# Mutating a minibinder against HosA

Target, the transcriptional regulator HosA from Alphaproteobacteria: MRNLLVLRDIHQKGRVMKAHGMVGHMIRRLNQLSTQVFFRHMQEAGLDLTSVQFAAMDAILENPGIDQAGVAGLIGYDRATIGGVIDRLVQKGLVARQVSKRDRRAREVALTPEGEALFQRMLPIVAGLQAEIVGRLTPEEQAIFFKLARKAIGEDRDEPRPE

Starting minibinder: MSLLNRVYTLEELKKEFEKVEKLYEAGESEKAQKVYNFALLQFYNRIKKGEDSEKVLKEMFIYAEKYKKLQ

Backbone model:
Amino acid sequence: MRNLLVLRDIHQKGRVMKAHGMVGHMIRRLNQLSTQVFFRHMQEAGLDLTSVQFAAMDAILENPGIDQAGVAGLIGYDRATIGGVIDRLVQKGLVARQVSKRDRRAREVALTPEGEALFQRMLPIVAGLQAEIVGRLTPEEQAIFFKLARKAIGEDRDEPRPE
Amino acid sequence: MSLLNRVYTLEELKKEFEKVEKLYEAGESEKAQKVYNFALLQFYNRIKKGEDSEKVLKEMFIYAEKYKKLQ
């Protein structure tokens, strides 16, 4: 194994990652595809927003009074990443911050009127592009993919679980 | 403005897709895209309002495939 890696470094092309074939790598590649499809549709619509920025705006709109830590937890990103995302949204005039009256360290966030208007404009575009992300799959395969993904992340249950 | 002010039935969404097809055949591809995007959003709204996601997504992906074939 060590000699094989040295030979590939010599050629500098066709490098093989050790993580290739691992599920974590496949998830990263799927996320890259999702990001590329999202970015292309945003460019076509003349919009300068990322999928994470959209997800943050969605969480903020649907959860009045949410703070930055709550946004990070809700959309599944670390606090540092979401802090930067929200900084950019504030810079763009799409999100406003205010200090929580209950906890001075908490920064409550809300969409501005401009942010809400933009979000409503984006929502059908984002809905329309989703099937393209896994568009190499048949419709039946896409439905199965979604079901298995929900199962894998623990969001597949319609019934209450006994404690 | 709320795009999710009511729940569309599958029959209503079939009619929206008929509009997509007619617009595309008439060379109005940008308008067809907007109607298509709206229709797909309404499928997601049915899930948000409690319809079974597996059923709704199967219906939706059939129309997504049909739209892909128009292009």

All structures and binding effects here were computed, and none was checked by experiment.

## Helix 3 near target G135 and P139

The first variant carried K68H, replacing a lysine on binder helix 3 that hydrogen-bonded to the backbone of target G135. It ranked lower, and the starting design remained the baseline. H68 found no steady partner, probably because histidine lacked lysine's reach.

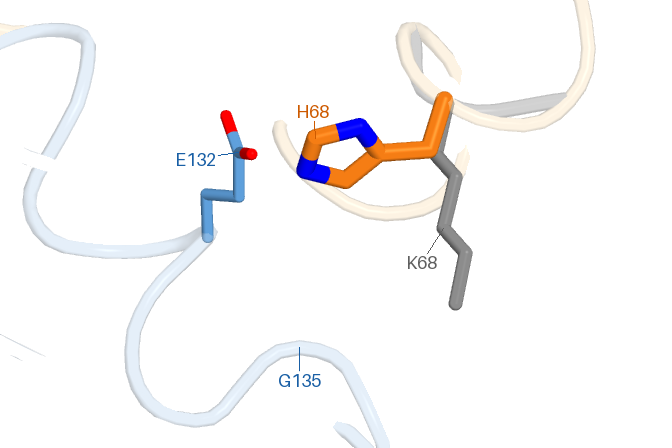
K68H beside target E132 and G135, with the old side chain in gray, the new one in orange and target residues in blue. Each close-up shows one of several predicted models, with close polar atoms joined by dashes; the text counts only contacts that most of the models share.

F61H changed a helix 3 ring that lay against target A131, P139, Q142 and A143. The mutation was predicted to be very harmful and was dropped. The binder could no longer be placed reliably, suggesting that this patch needed a large nonpolar surface that the smaller, more polar histidine could not supply.

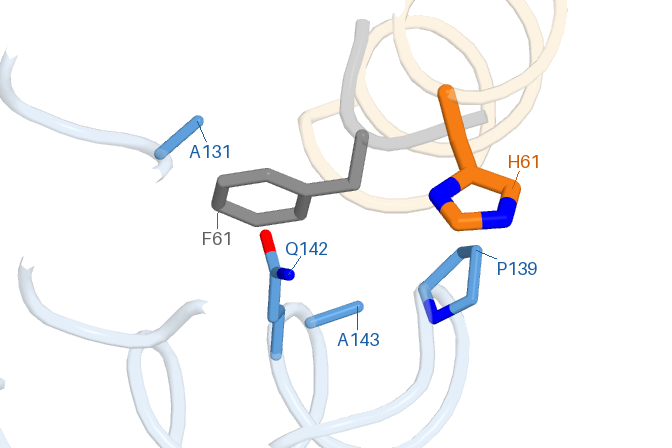
F61H with target A131, P139, Q142 and A143.

## Helices 2 and 3 across the target surface

N37I, L41F and Y44S came together on helix 2. N37 had touched target P124, L41 target L123, P124 and A127, and Y44 target A127 and Q130. The variant scored far below the baseline. No dependable binding position emerged. Crowding at 41 or loss of the ring at 44 was plausible, but the mutations were not separated.

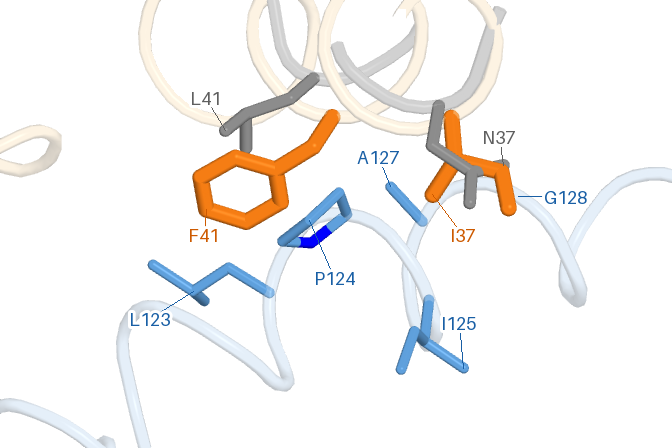
N37I and L41F with target L123, P124, I125, A127 and G128.

The next variant paired Y36R, where the helix 2 tyrosine grazed target G128, with E65L, where the helix 3 glutamate rested on target P139. It ranked far lower. Its placement was too uncertain for contacts to show whether the added positive charge or the replaced glutamate was responsible.

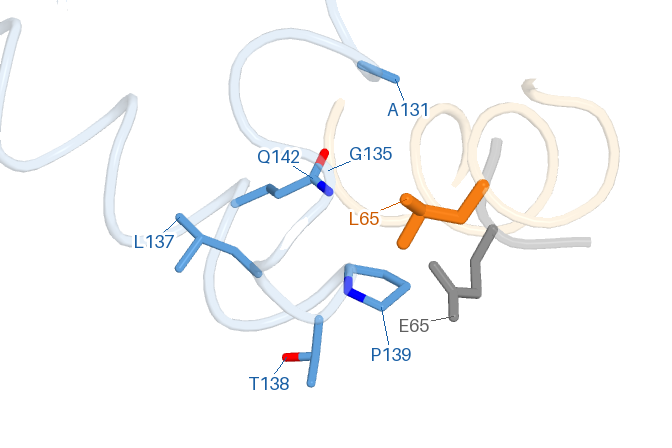
E65L with target A131, G135, L137, T138, P139 and Q142.

L40A shortened a helix 2 leucine that sat against target A127 and G128. The modelled interaction got stronger, and this variant became the baseline. A40 kept only the A127 contact. Elsewhere, binder N37 gained target I125 and binder I62 gained target P139, while binder L3 left target P124. Removing the branched side chain may have let the helices settle more favorably.

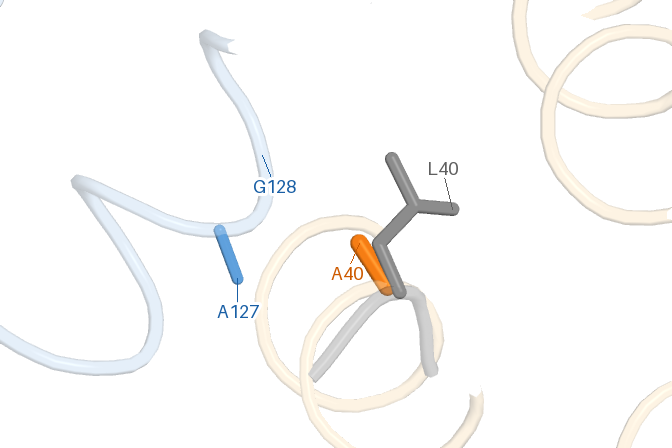
L40A facing target A127 and G128.

L41A, K48N and F61I were then combined. L41 had covered target L123, P124 and A127, K48 on helix 2 had formed a salt bridge with target E62, and F61 had met target A131, P139, Q142 and A143. The set was predicted to be very harmful. The model gave no trustworthy arrangement, perhaps because nonpolar bulk and a charge pair were lost at once.

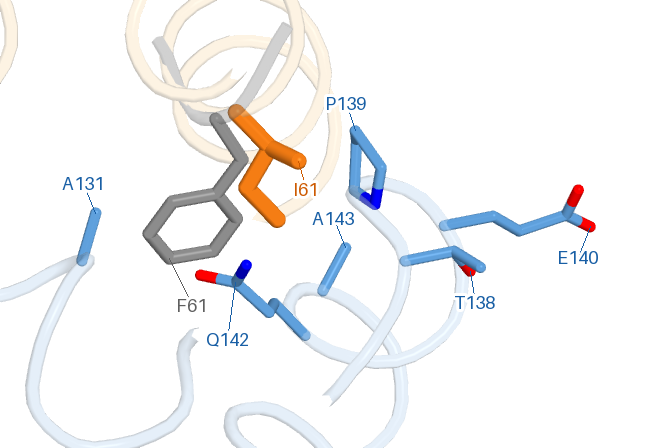
F61I, with the variant laid onto the earlier design's pose, near target A131, T138, P139, E140, Q142 and A143.

A40R replaced the alanine touching target A127, and E54V replaced a helix 3 glutamate that lay along target K147 and formed a salt bridge with it. This pair scored far below the baseline. With no reliable complex to inspect, a bulky charge at 40 and the missing acid at 54 both remained possible causes.

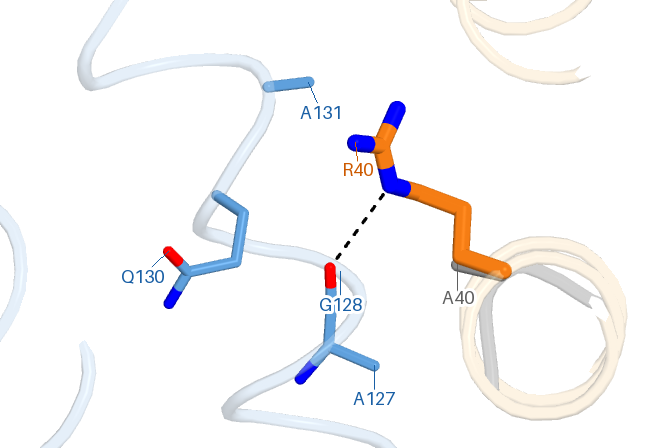
A40R with target A127, G128, Q130 and A131.

Another variant carried A40M, S53E and K58A. A40 had touched target A127, while on helix 3, S53 had hydrogen-bonded to target R150 and K58 had leaned on target A143. Together they were predicted to be harmless but no help, so the baseline stayed.

M40 met target G128, E53 formed a salt bridge with target R150, and A58 had no lasting contact. Binder K68 and Q71 gained packing against target G135 and E132, respectively. However, binder E54 lost its bridge to target K147, binder F61 left target A131, and binder I62 left target P139. Gains and losses may have cancelled.

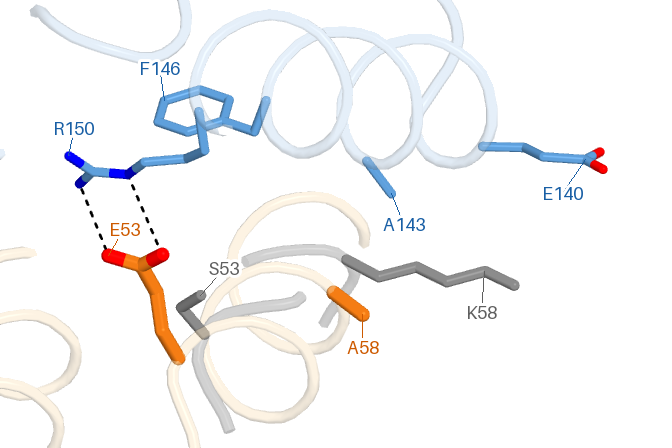
S53E and K58A with target E140, A143, F146 and R150.

K58L and E65S altered helix 3 residues that touched target A143 and P139, respectively. The variant ranked higher, and both mutations joined the baseline. L58 spread across target P139, E140 and A143, S65 kept target P139, and binder L3 returned to target P124. Leucine's broader nonpolar packing was a likely contributor, although its effect was not isolated from that of E65S.

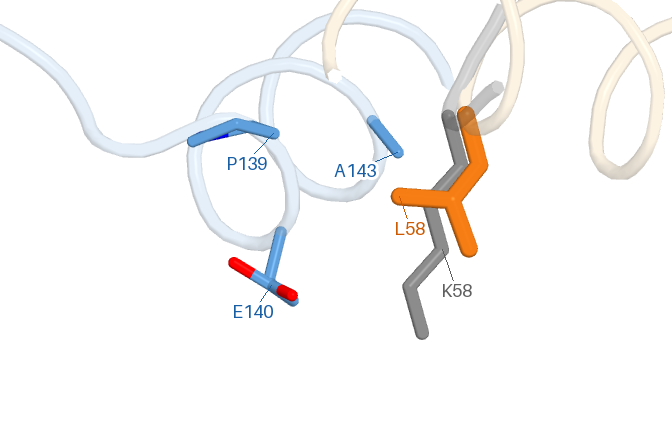
K58L with target P139, E140 and A143.

## The binder's N-terminus

M1F changed the first residue, which lay in a loop without steady target contact. The variant scored about level with the baseline and was not kept. F1 also failed to engage the target, so the ring probably had nothing to add. Binder L3 slipped off target P124, apparently at little cost.

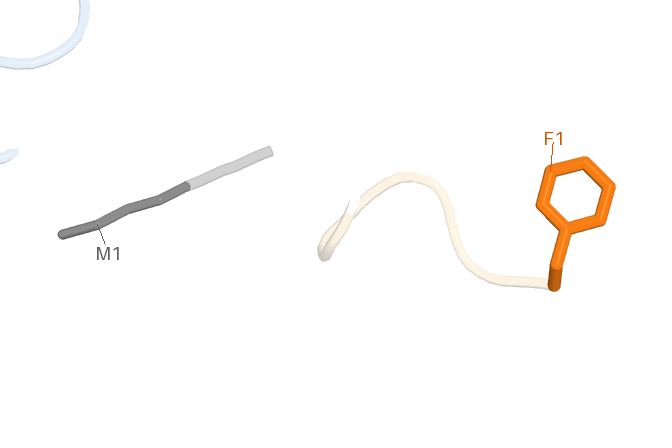
M1F, with the old binder laid onto the new pose and no target residue near enough to draw.

## The surfaces around target A127 and F146

A40M was next paired with L57Y. A40 had contacted target A127, and L57 on helix 3 had rested against target F146. The modelled interaction got much weaker. Yet M40 touched target A127 and G128, and Y57 reached target A143, F146 and K147 while hydrogen-bonding to target R150. These wider contacts did not explain the result, though the larger side chains may have strained the fit.

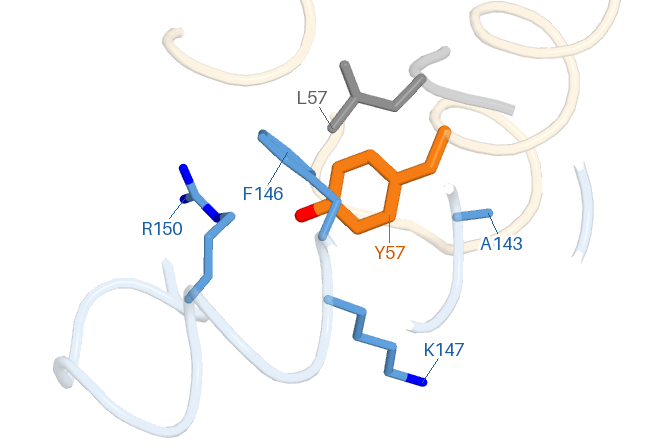
L57Y with target A143, F146, K147 and R150.

F38L, at a helix 2 residue that only brushed target P124, came with L57R, at the leucine against target F146. The variant ranked far lower. L38 settled against target P124, but R57 held no steady contact, and binder L3 and F61 lost target P124 and A131, respectively. A charged side chain probably suited the F146 ring less than leucine did, although F38L could have contributed.

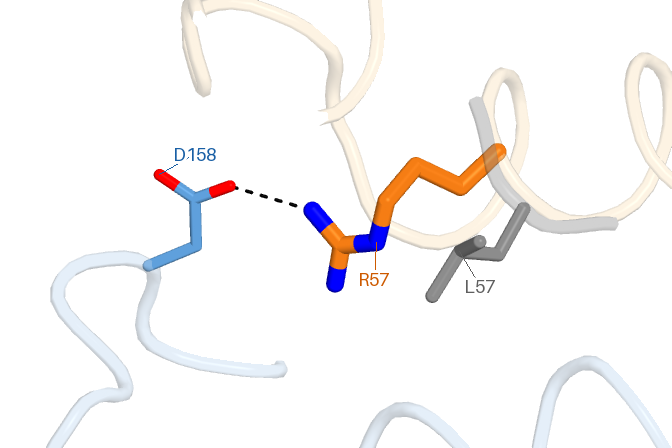
L57R and target D158, with the old binder laid onto the new pose.

A40G removed the methyl group that touched target A127. This single mutation was predicted to be very harmful. G40 made only glancing contact with that alanine, and glycine's flexibility may also have loosened helix 2. The benefit of shrinking this position appeared to stop at alanine.

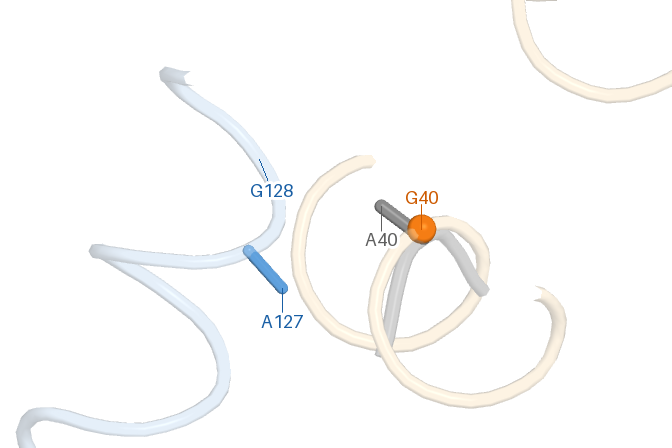
A40G opposite target A127 and G128.

S53E, I62K and S65E all fell on helix 3. In this baseline, S53 hydrogen-bonded to target D158, and I62 and S65 both touched target P139. The modelled interaction was essentially unchanged, and the baseline stood. E53 lay against target F146 and formed a salt bridge with target R150. K62 paired with target E140, and both K62 and E65 kept target P139, while binder L3 left target P124. The new charge pairs may have been offset by the cost of shedding water or by glutamate's return at 65.

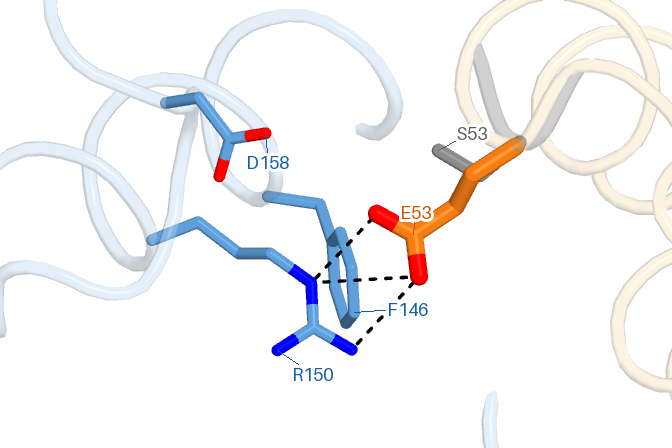
S53E with target F146, R150 and D158.

Y44M exchanged the helix 2 tyrosine that covered target A127 and Q130. It scored far below the baseline. The binder's position became uncertain, suggesting that a flexible methionine could not stand in for the broad, rigid ring and its hydroxyl.

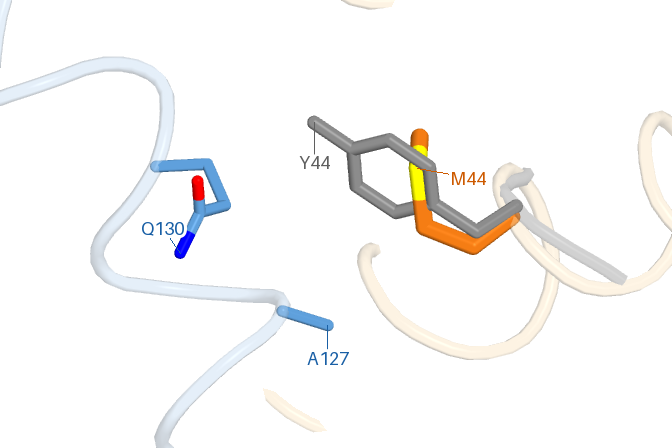
Y44M, with the variant laid onto the earlier design's pose, beside target A127 and Q130.

L10Q was combined with S53E and I62K. L10, on helix 1, had no steady target contact, S53 hydrogen-bonded to target D158, and I62 touched target P139. The combination was predicted to be helpful and became the baseline.

E53 again met target F146 and paired with target R150, while K62 touched target P139 without bridging to target E140. Q10 stayed out of the interface, and binder L3 lost target P124. Glutamate at 53 plausibly suited both the ring and the positive charge. However, S53E and I62K had brought no gain alongside S65E, so keeping S65 or adding Q10 may also have mattered.

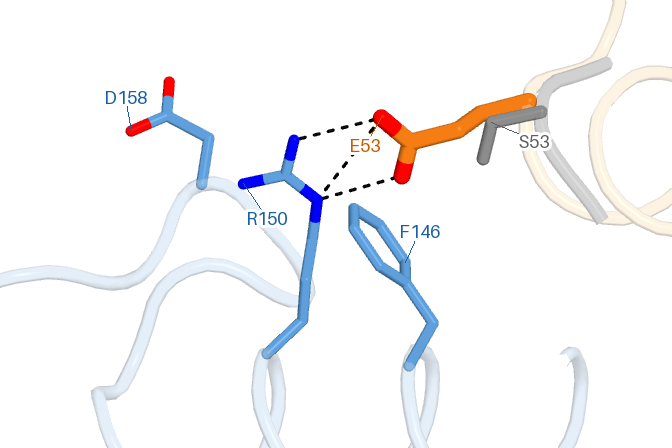
S53E beside target F146, R150 and D158.

L41N and E54Q put amides in place of the leucine against target L123, P124 and A127 and the glutamate paired with target K147. The variant ranked far lower. It could not be positioned with confidence. A polar group facing a nonpolar patch and the loss of a complementary charge were both plausible reasons.

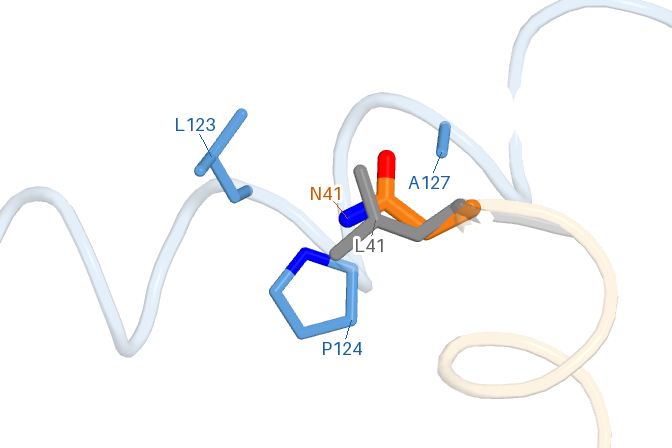
L41N, with the variant laid onto the earlier design's pose, near target L123, P124 and A127.

Y44I, E53D and L58W spanned both helices. Y44 had touched target A127 and Q130, E53 target F146 and R150, and L58 target P139, E140 and A143. The modelled interaction became much weaker, and the baseline was retained. I44 kept only target A127, D53 kept the bridge to target R150 but lost F146, and W58 kept only target E140. Binder L3 regained target P124. Each mutated site had narrower contacts, so the cost may have been shared.

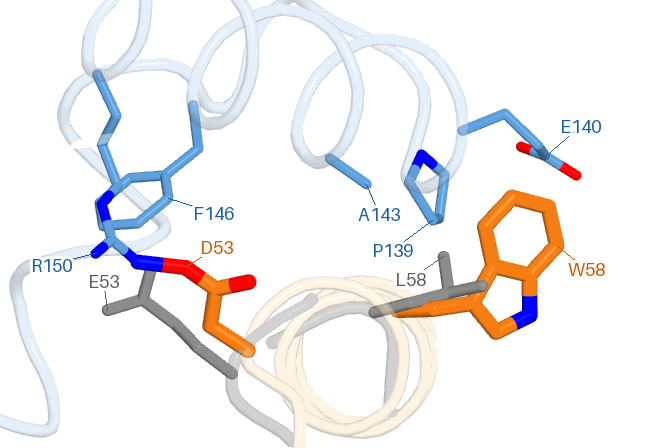
L58W and E53D with target P139, E140, A143, F146 and R150.

## The whole interface

The best design carried L10Q, L40A, S53E, K58L, I62K and E65S. It ranked far higher than the start, and its interface was predicted with confidence.

Final sequence: MSLLNRVYTQEELKKEFEKVEKLYEAGESEKAQKVYNFAALQFYNRIKKGEDEEKVLLEMFKYASKYKKLQ

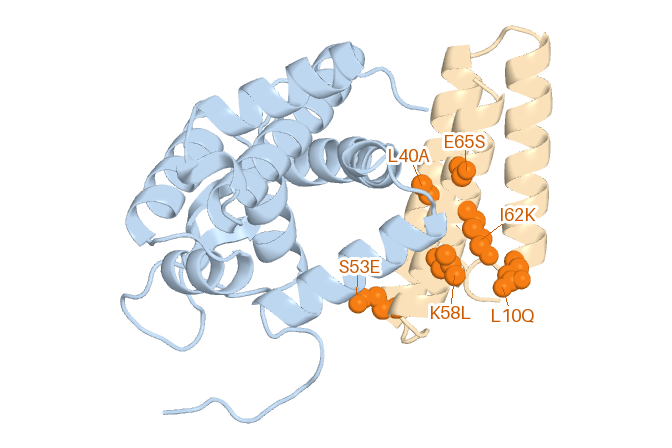
The final complex, with the target in pale blue, the binder in pale orange and side chains that differ from the start as orange spheres.

The predictions favored well-fitted nonpolar side chains on two binder helices. On helix 2, that meant alanine at 40 against target A127, leucine at 41 against target L123, P124 and A127, and tyrosine at 44 over target A127 and Q130. On helix 3, it meant leucine at 57 against target F146, leucine at 58 across target P139, E140 and A143, and phenylalanine at 61 among target A131, P139, Q142 and A143.

Around these, the favored design matched charges: binder K48 with target E62, binder E53 with target R150, and binder E54 with target K147. A long lysine at 68 reached the backbone of target G135, and binder K62 and S65 lay against target P139. Single mutations supported the choices at 40, 44, 61 and 68, while the others rested on combined changes.

The predictions argued against glycine at 40, methionine at 44, and histidine at 61 or 68. Less directly, they discouraged replacing the leucines at 41 and 57, putting arginine at 40, or removing the acid at 54. They favored side chains of suitable size and chemistry over those that simply added contacts.